Q: The target is an acyl carrier protein from Parasphingorhabdus.

Target sequence: MMNDKFNEELADTMEIEVSQLTKDYELEESENWDSMTIVTTIALIDEHFGKSIDGEKLADCKTLGDIYGLIEAS

Starting nanobody, numbered sequentially along the chain: EVQLVESGGGLVQPGGSLRLSCAASGRTDSIAIMAWFRQAPGQEREFVAGIYLKYGLKLYADSVRGRFTNSRDNSKNTLYLQMNSLRAEDTAVYYCAAKTELTVRRPNHPSIYDYWGQGTLVTVSS

A model of the two together, with the target as the first chain:
């Protein structure tokens, strides 16, 4: 299930509008899906979902939906 | 409020090592992020390394990755920066910074940090 606060904070981290963050949003189309924002996203996932995510697996995600799939699999 | 005091700066030859310390006091239980920044003359403050304290997640600037390691002691009130393989371009005043609330924006930006130390000078010279 999508989490509105997590999406808002992720969009802020990536410097995009939260309205762009649909399940199908392509992460690599953002100029700001890089090593720094990936580590920040790990911290966000820990804060909002209590999950510890492997950074290499997170870096391999293509869409926001992939991120949520990874969170659910943890 | 939080107070930060850096120590451990000094003069070191290229290829050498130095260990910086940042002692935190005050309301340290509220700290979410601690980071090291550095500033060379005529330059903006540059992110060096950081740590999200709750889970021990570590961040490094590309220019120092593999050479610098941040860590904290068992009390979690002191942040260390172990600097190895030092180069002339590492010469700067090194600052410790802390953020009391987790932010989702660019932890490498100085503007997000609420508290700063006075800095400790590191000089790398032959």
């Amino acid at each position: 299930m999508m989490n509105d606060k997590f999406n808002e904070e992720l969009a802020d981290t990536m410097e995009i509008e939260v309205s762009q963050l649909t399940k199908d949003y392509e992460l690599e189309e953002s100029e700001n899906w890089d090593s720094m924002t990936i580590v920040t996203t790990i911290a966000l996932i820990d804060e909002h979902f209590g999950k510890s995510i492997d950074g290499e697996k997170l870096a391999d995600c293509k869409t926001l939906g992939d991120i949520y799939g990874l969170i659910e699999a943890s | 409020e939080v107070q930060l005091v850096e120590s451990g700066g000094g003069l070191v030859q290229p290829g050498g090592s130095l260990r910086l310390s940042c002692a935190a006091s005050g309301r340290t239980d509220s700290i979410a992020i601690m980071a090291w920044f550095r500033q060379a003359p005529g330059q903006e403050r540059e992110f060096v390394a950081g740590i999200y304290l709750k889970y021990g997640l570590k961040l490094y600037a590309d220019s120092v990755r593999g050479r610098f390691t941040n860590s904290r002691d068992n009390s979690k009130n002191t942040l260390y920066l172990q600097m190895n393989s030092l180069r002339a371009e590492d010469t700067a005043v090194y600052y410790c910074a802390a953020k009391t609330e987790l932010t989702v924006r660019r932890p490498n930006h100085p503007s997000i940090y609420d508290y700063w130390g006075q800095g400790t000078l590191v000089t790398v010279s032959s």

All structures and outcomes here come from computation, and none reflects a measured affinity.

Which predicted label fits the nanobody replacements Y55D/V104L: beneficial, detrimental or neutral?

A: Detrimental. Neither the start nor this mutant can be placed reliably on the target, so contacts offer no explanation. The replacements, in CDR2 and CDR3 respectively, cannot be judged separately, and the start remains the running best.

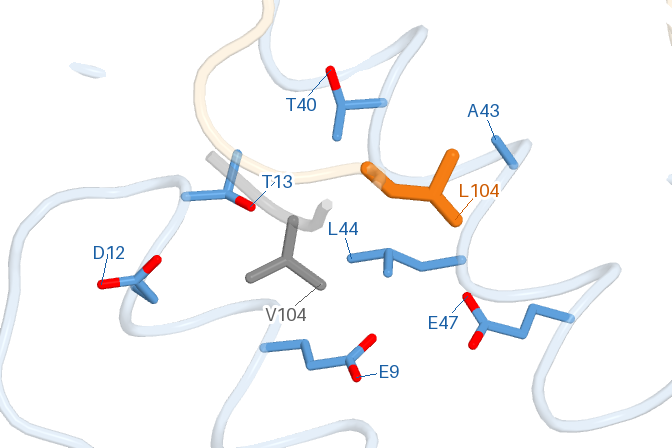
V104L near target residues T40, A43 and L44, with the old side chain gray, the new one orange and the target's residues blue. The close-ups each come from a single predicted structure, whose polar contacts are dashed; a bond that most other predictions lack is treated as absent in the text.

Q: Assume Y52F is introduced. Is binding predicted to drop?

A: No, it is predicted to stay level. Removing this CDR2 hydroxyl leaves the binding position as uncertain as before, and the start is kept.

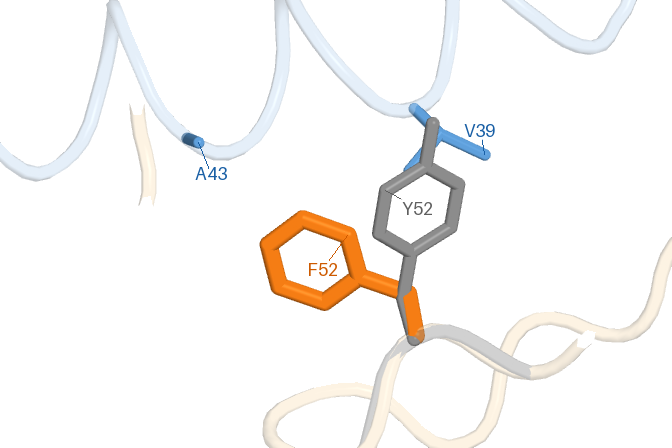
Y52F near target V39 and A43, with the old binder laid onto the new pose.

Q: Would Y55W/T103L be expected to bind better or worse than the running best?

A: Better, and the model now settles on a pose. The binder's W55 lies against the target's helical A43 and D46 and hydrogen-bonds to D46, while L103 in CDR3 makes no lasting contact. Tryptophan offers both a broad face to cover alanine and a hydrogen-bond donor for a carboxylate, so it is the likelier contributor, though it is not isolated. Both replacements carry forward.

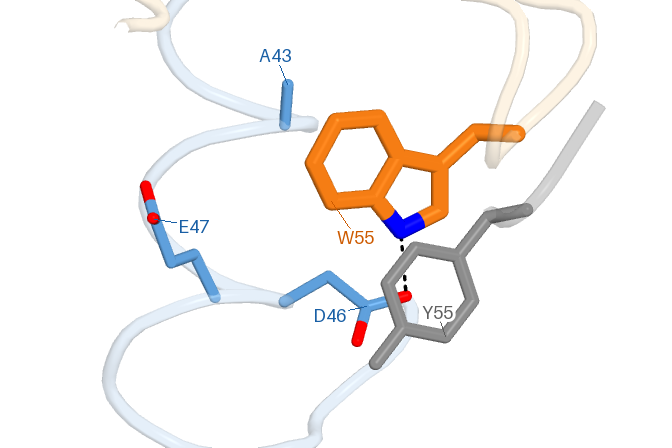
Y55W beside target A43, D46 and E47.

Q: What label do the predictions give N108L?

A: Strongly detrimental. The binder's N108, in CDR3, rests against target M36, and with leucine there the pose becomes unreliable. Leucine might seem a natural partner for methionine, but the loop may need a polar side chain here to hold its shape. The mutant is dropped.

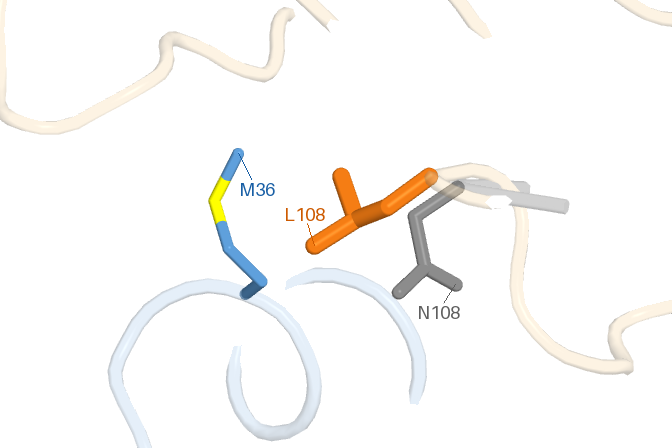
N108L next to target M36.

Q: With V104L alone, is binding predicted to fall?

A: No, it is predicted to rise. The binder's V104 touches target T40, A43 and L44. Leucine keeps A43 and L44, gives up T40 and adds a backbone hydrogen bond to target T13. Elsewhere, binder K54 gains a salt bridge with E47, Y52 leaves A43, and R106 trades its salt bridge with D12 for one with D34 while meeting N32.

The longer nonpolar side chain probably seats the loop better on the helix. V104L joins the running best, which hints that the earlier Y55D/V104L suffered from placing aspartate near an acidic surface, although the background differs.

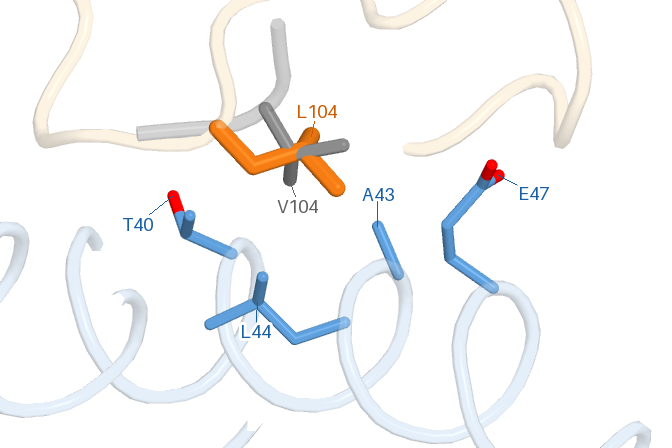
V104L among target T40, A43, L44 and E47.

Q: Is L104T/R106D modelled to bind better or worse than the running best?

A: Far worse, with no dependable pose left. Threonine shortens the side chain that covers target A43 and L44, and aspartate puts a negative charge where binder R106 pairs with target D34. Either could be responsible, and neither is kept.

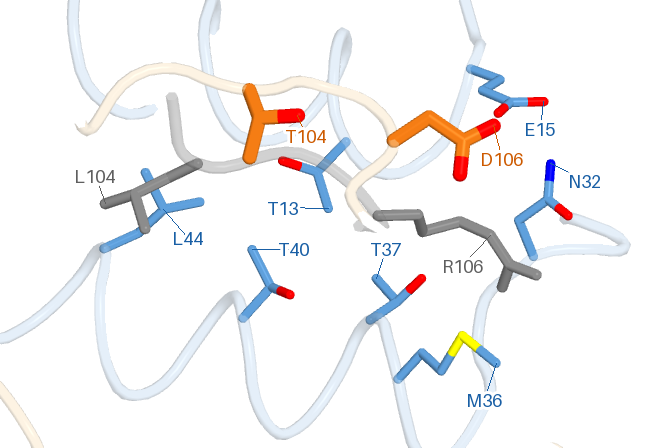
L104T/R106D laid onto the earlier design's pose, near target T13, N32, M36, T40 and L44.

Q: Is N108D predicted to be beneficial, detrimental or neutral?

A: Neutral. Aspartate touches target M36 just as asparagine does, though binder R106 no longer leans on N32. Set beside N108L, this suggests that a small polar residue suits the position, charged or not. The running best keeps N108.

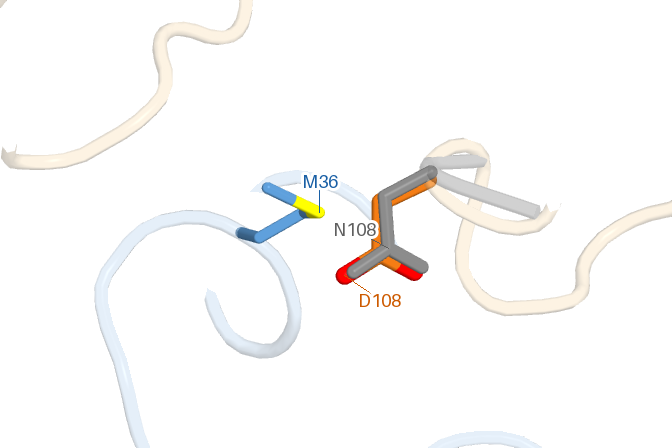
N108D next to target M36.

Q: Suppose E101G is made. Does predicted binding drop?

A: Yes. Neither residue at this CDR3 position holds a contact with the target. Binder L103 picks up target E9 and L57 loses A43, but these shifts give no clear explanation. Glycine may leave the loop too flexible. E101 stays.

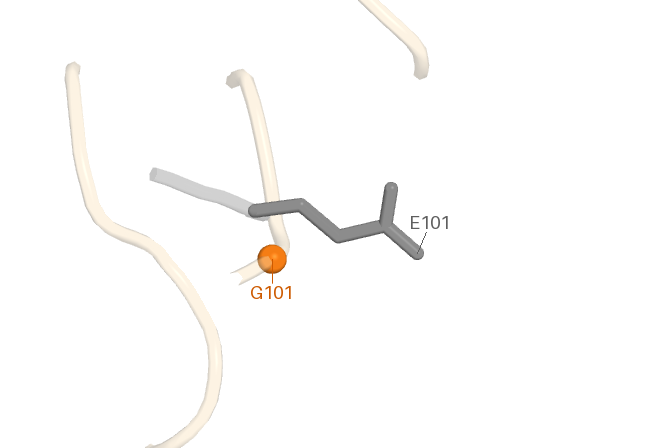
E101G, with no target residue close enough to be drawn.

Q: How should Y52F/L104W/R105T/N108D bind compared with the running best?

A: Far better, by prediction. The binder's W104 keeps leucine's contacts with target A43 and L44, spreads to E9, T40 and E47, and hydrogen-bonds to T13, now including a backbone-to-backbone bond. F52 loses tyrosine's hydrogen bond to T40 but lies against both V39 and T40. T105 gives up arginine's salt bridge with D12 and only grazes the target. D108 stays on M36, and binder R106 shifts its packing from N32 to T37.

The large indole spanning helical surfaces is a plausible main cause, especially as Y52F and N108D are each neutral in earlier backgrounds, but this mutant cannot apportion credit. All four replacements enter the running best.

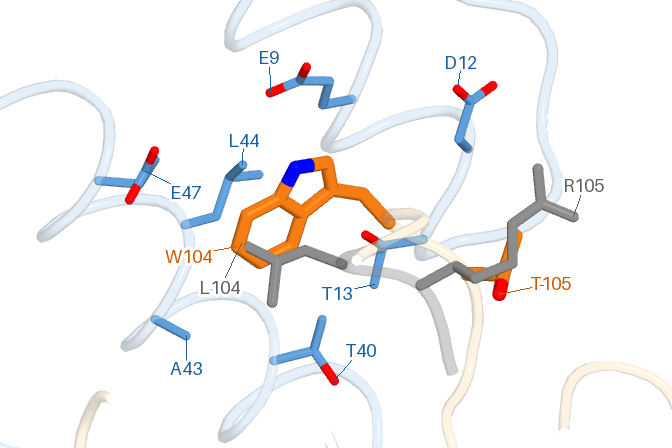
L104W and R105T with target E9, D12, T13, T40, A43, L44 and E47.

Q: Which predicted label goes to F52L/L59S?

A: Detrimental. In the binder's CDR2, leucine at 52 keeps target V39 but loses T40, and serine at 59 only brushes M36 and V39, which L59 covers. Binder L57 also slips off V39. Shrinking both side chains probably leaves this nonpolar patch poorly covered, though their shares are unknown. Neither is adopted.

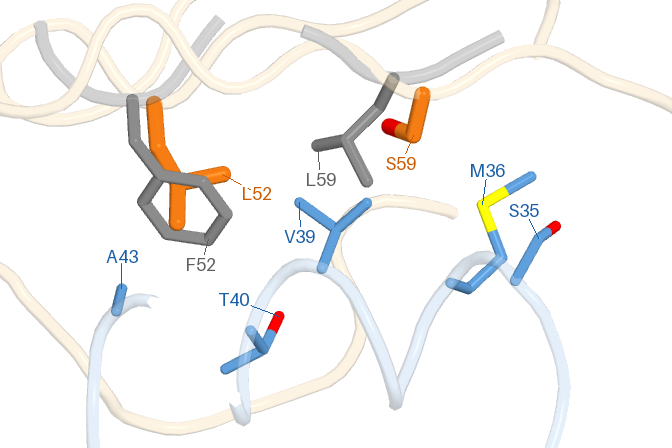
F52L/L59S facing target M36, V39 and T40.

Q: Assume D108W is introduced. Is binding expected to weaken?

A: Yes. Tryptophan reaches beyond target M36 to T13, T37 and T40, and binder R106 gains a salt bridge and other contacts with D12. However, binder W104 loses T40, A43 and its backbone-to-backbone bond with T13. The new ring appears to displace a more valuable one. Like N108L, this points to a small polar residue at 108, and D108 stays.

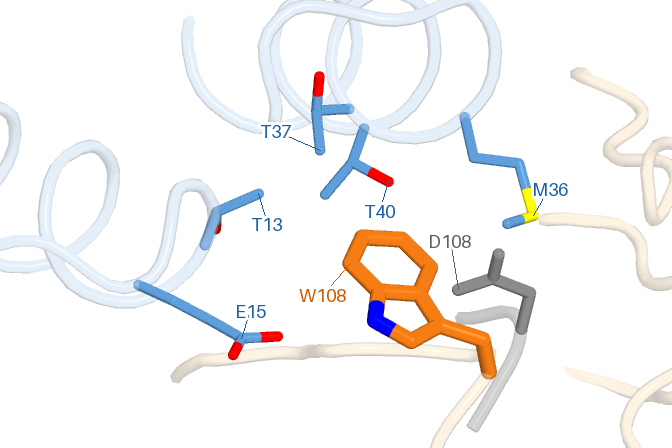
D108W with target T13, M36, T37 and T40.

Q: Is L57I/W104P predicted to bind better or worse than the running best?

A: Far worse. Proline touches only target D12, losing tryptophan's whole footprint and its bonds to T13. It has neither a large ring system nor a backbone NH to donate. In CDR2, I57 keeps target V39 but loses I42 and A43. Binder L103 gains L44, while R65 loses its hydrogen bond to S35 and R106 leaves E15. Proline looks the greater disruption, but both may contribute, and both are discarded.

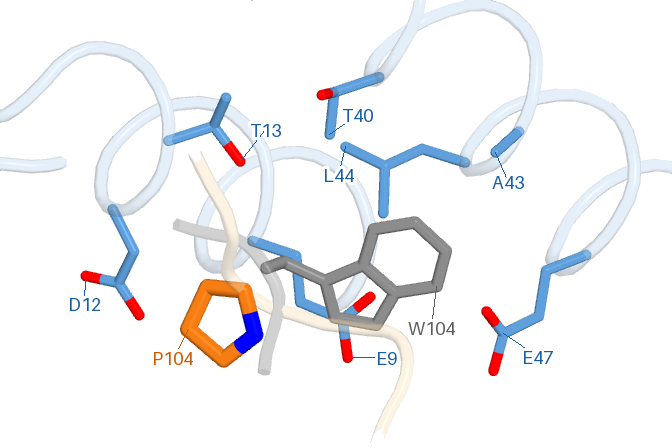
W104P with target D12, T13, T40, A43 and L44.

Q: How do the predictions label E101R?

A: Neutral. Neither side chain engages the target steadily. Since reversing the charge is tolerated and glycine is not, position 101 may matter more for loop shape than for charge. The running best is unchanged.

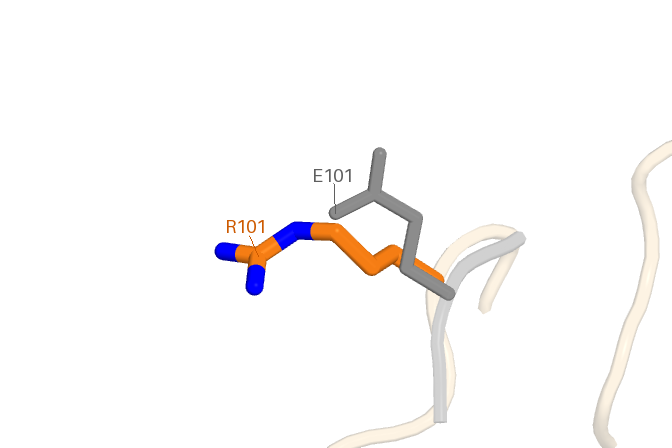
E101R, with no target residue near enough to be shown.

Q: If L103T restores the original threonine, is binding predicted to drop?

A: No, it is predicted to hold steady. Neither residue makes a lasting target contact, although binder F52 loses V39. This supports the inference that W55 drives the gain in Y55W/T103L. The running best retains L103.

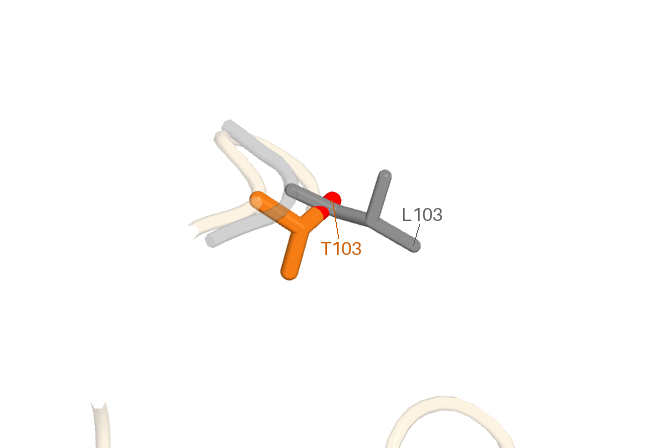
L103T, with no target residue within drawing range.

Q: Would T100V/W104L be expected to bind better or worse than the running best?

A: Far worse. Leucine at 104 reaches target A43, L44 and E47 but loses E9, T40 and the bonds to T13. Binder T105 gains a hydrogen bond to D12, R106 moves from E15 to T13, and F52 loses V39. The smaller footprint at 104 probably costs binding. CDR3 position 100 has no steady target contact with either residue, but valine could affect the loop indirectly. The mutant is set aside.

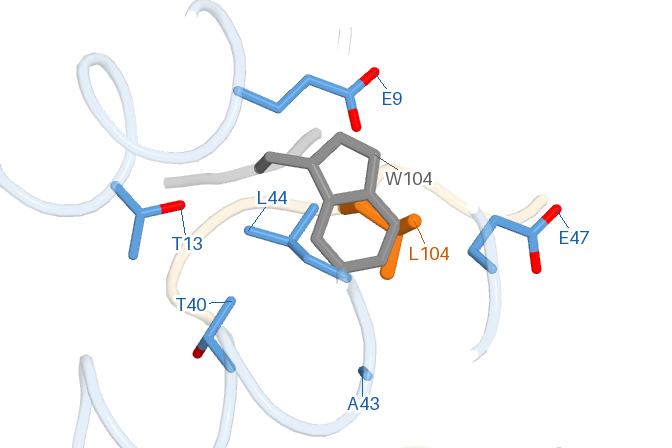
W104L with target E9, T13, T40, A43, L44 and E47.

Q: What is the predicted label for E101R/W104L?

A: Detrimental. Leucine holds only target L44 and E47. Binder R101 now forms a salt bridge with E47, L103 meets E9, T105 bonds to D12 and F52 moves from V39 to A43, while R65 loses its bond to S35 and R106 leaves T37. Because E101R alone is neutral, the loss most likely comes from removing tryptophan, which the new contacts do not make up for. Neither replacement is kept.

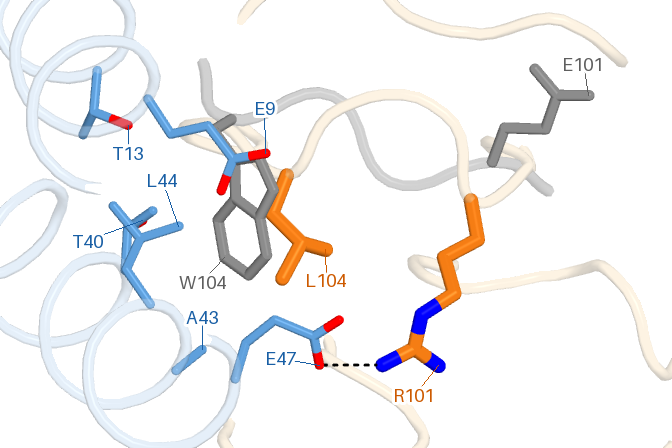
W104L and E101R with target E9, T13, T40, A43, L44 and E47.

Q: Which design is best overall?

A: The one carrying Y52F/Y55W/T103L/V104W/R105T/N108D. It has a confidently modelled interface and is predicted to bind far better than the start.

Final sequence: EVQLVESGGGLVQPGGSLRLSCAASGRTDSIAIMAWFRQAPGQEREFVAGIFLKWGLKLYADSVRGRFTNSRDNSKNTLYLQMNSLRAEDTAVYYCAAKTELLWTRPDHPSIYDYWGQGTLVTVSS

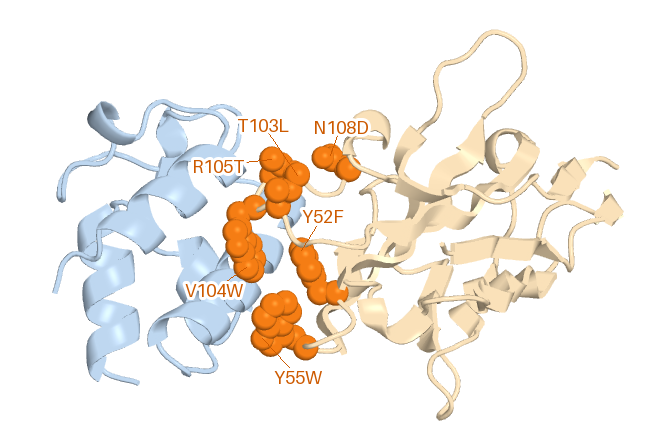
The final complex, with the target pale blue, the binder pale orange and side chains that differ from the start as orange spheres.

Q: What does this target want from a binder?

A: The predictions favor broad nonpolar cover of its helical surface from M36 to L44, with polar partners around the edge. Binder position 104 does best with tryptophan, which spans target E9, T40, A43, L44 and E47 and bonds to T13. Tryptophan at 55 covers A43 and bonds to D46. An aromatic ring at 52 and leucines at 57 and 59 surround V39, while framework F47 and CDR3 P107 help enclose M36.

At the rim, the modelled complex pairs binder K54 with target E47, R106 with D34 and N32, H109 with E15, and R65 with S35, though none is tested alone. Position 108 is best kept small and polar, as asparagine or aspartate. Position 103 accepts leucine or threonine, and 101 accepts either charge.

The predictions argue against leucine or tryptophan at 108, glycine at 101 and shrinking W104. Less certainly, because these replacements come in pairs, they disfavor trimming the nonpolar CDR2 side chains or putting aspartate at 55 or 106. Extra contacts are not expected to help when they come at the expense of W104.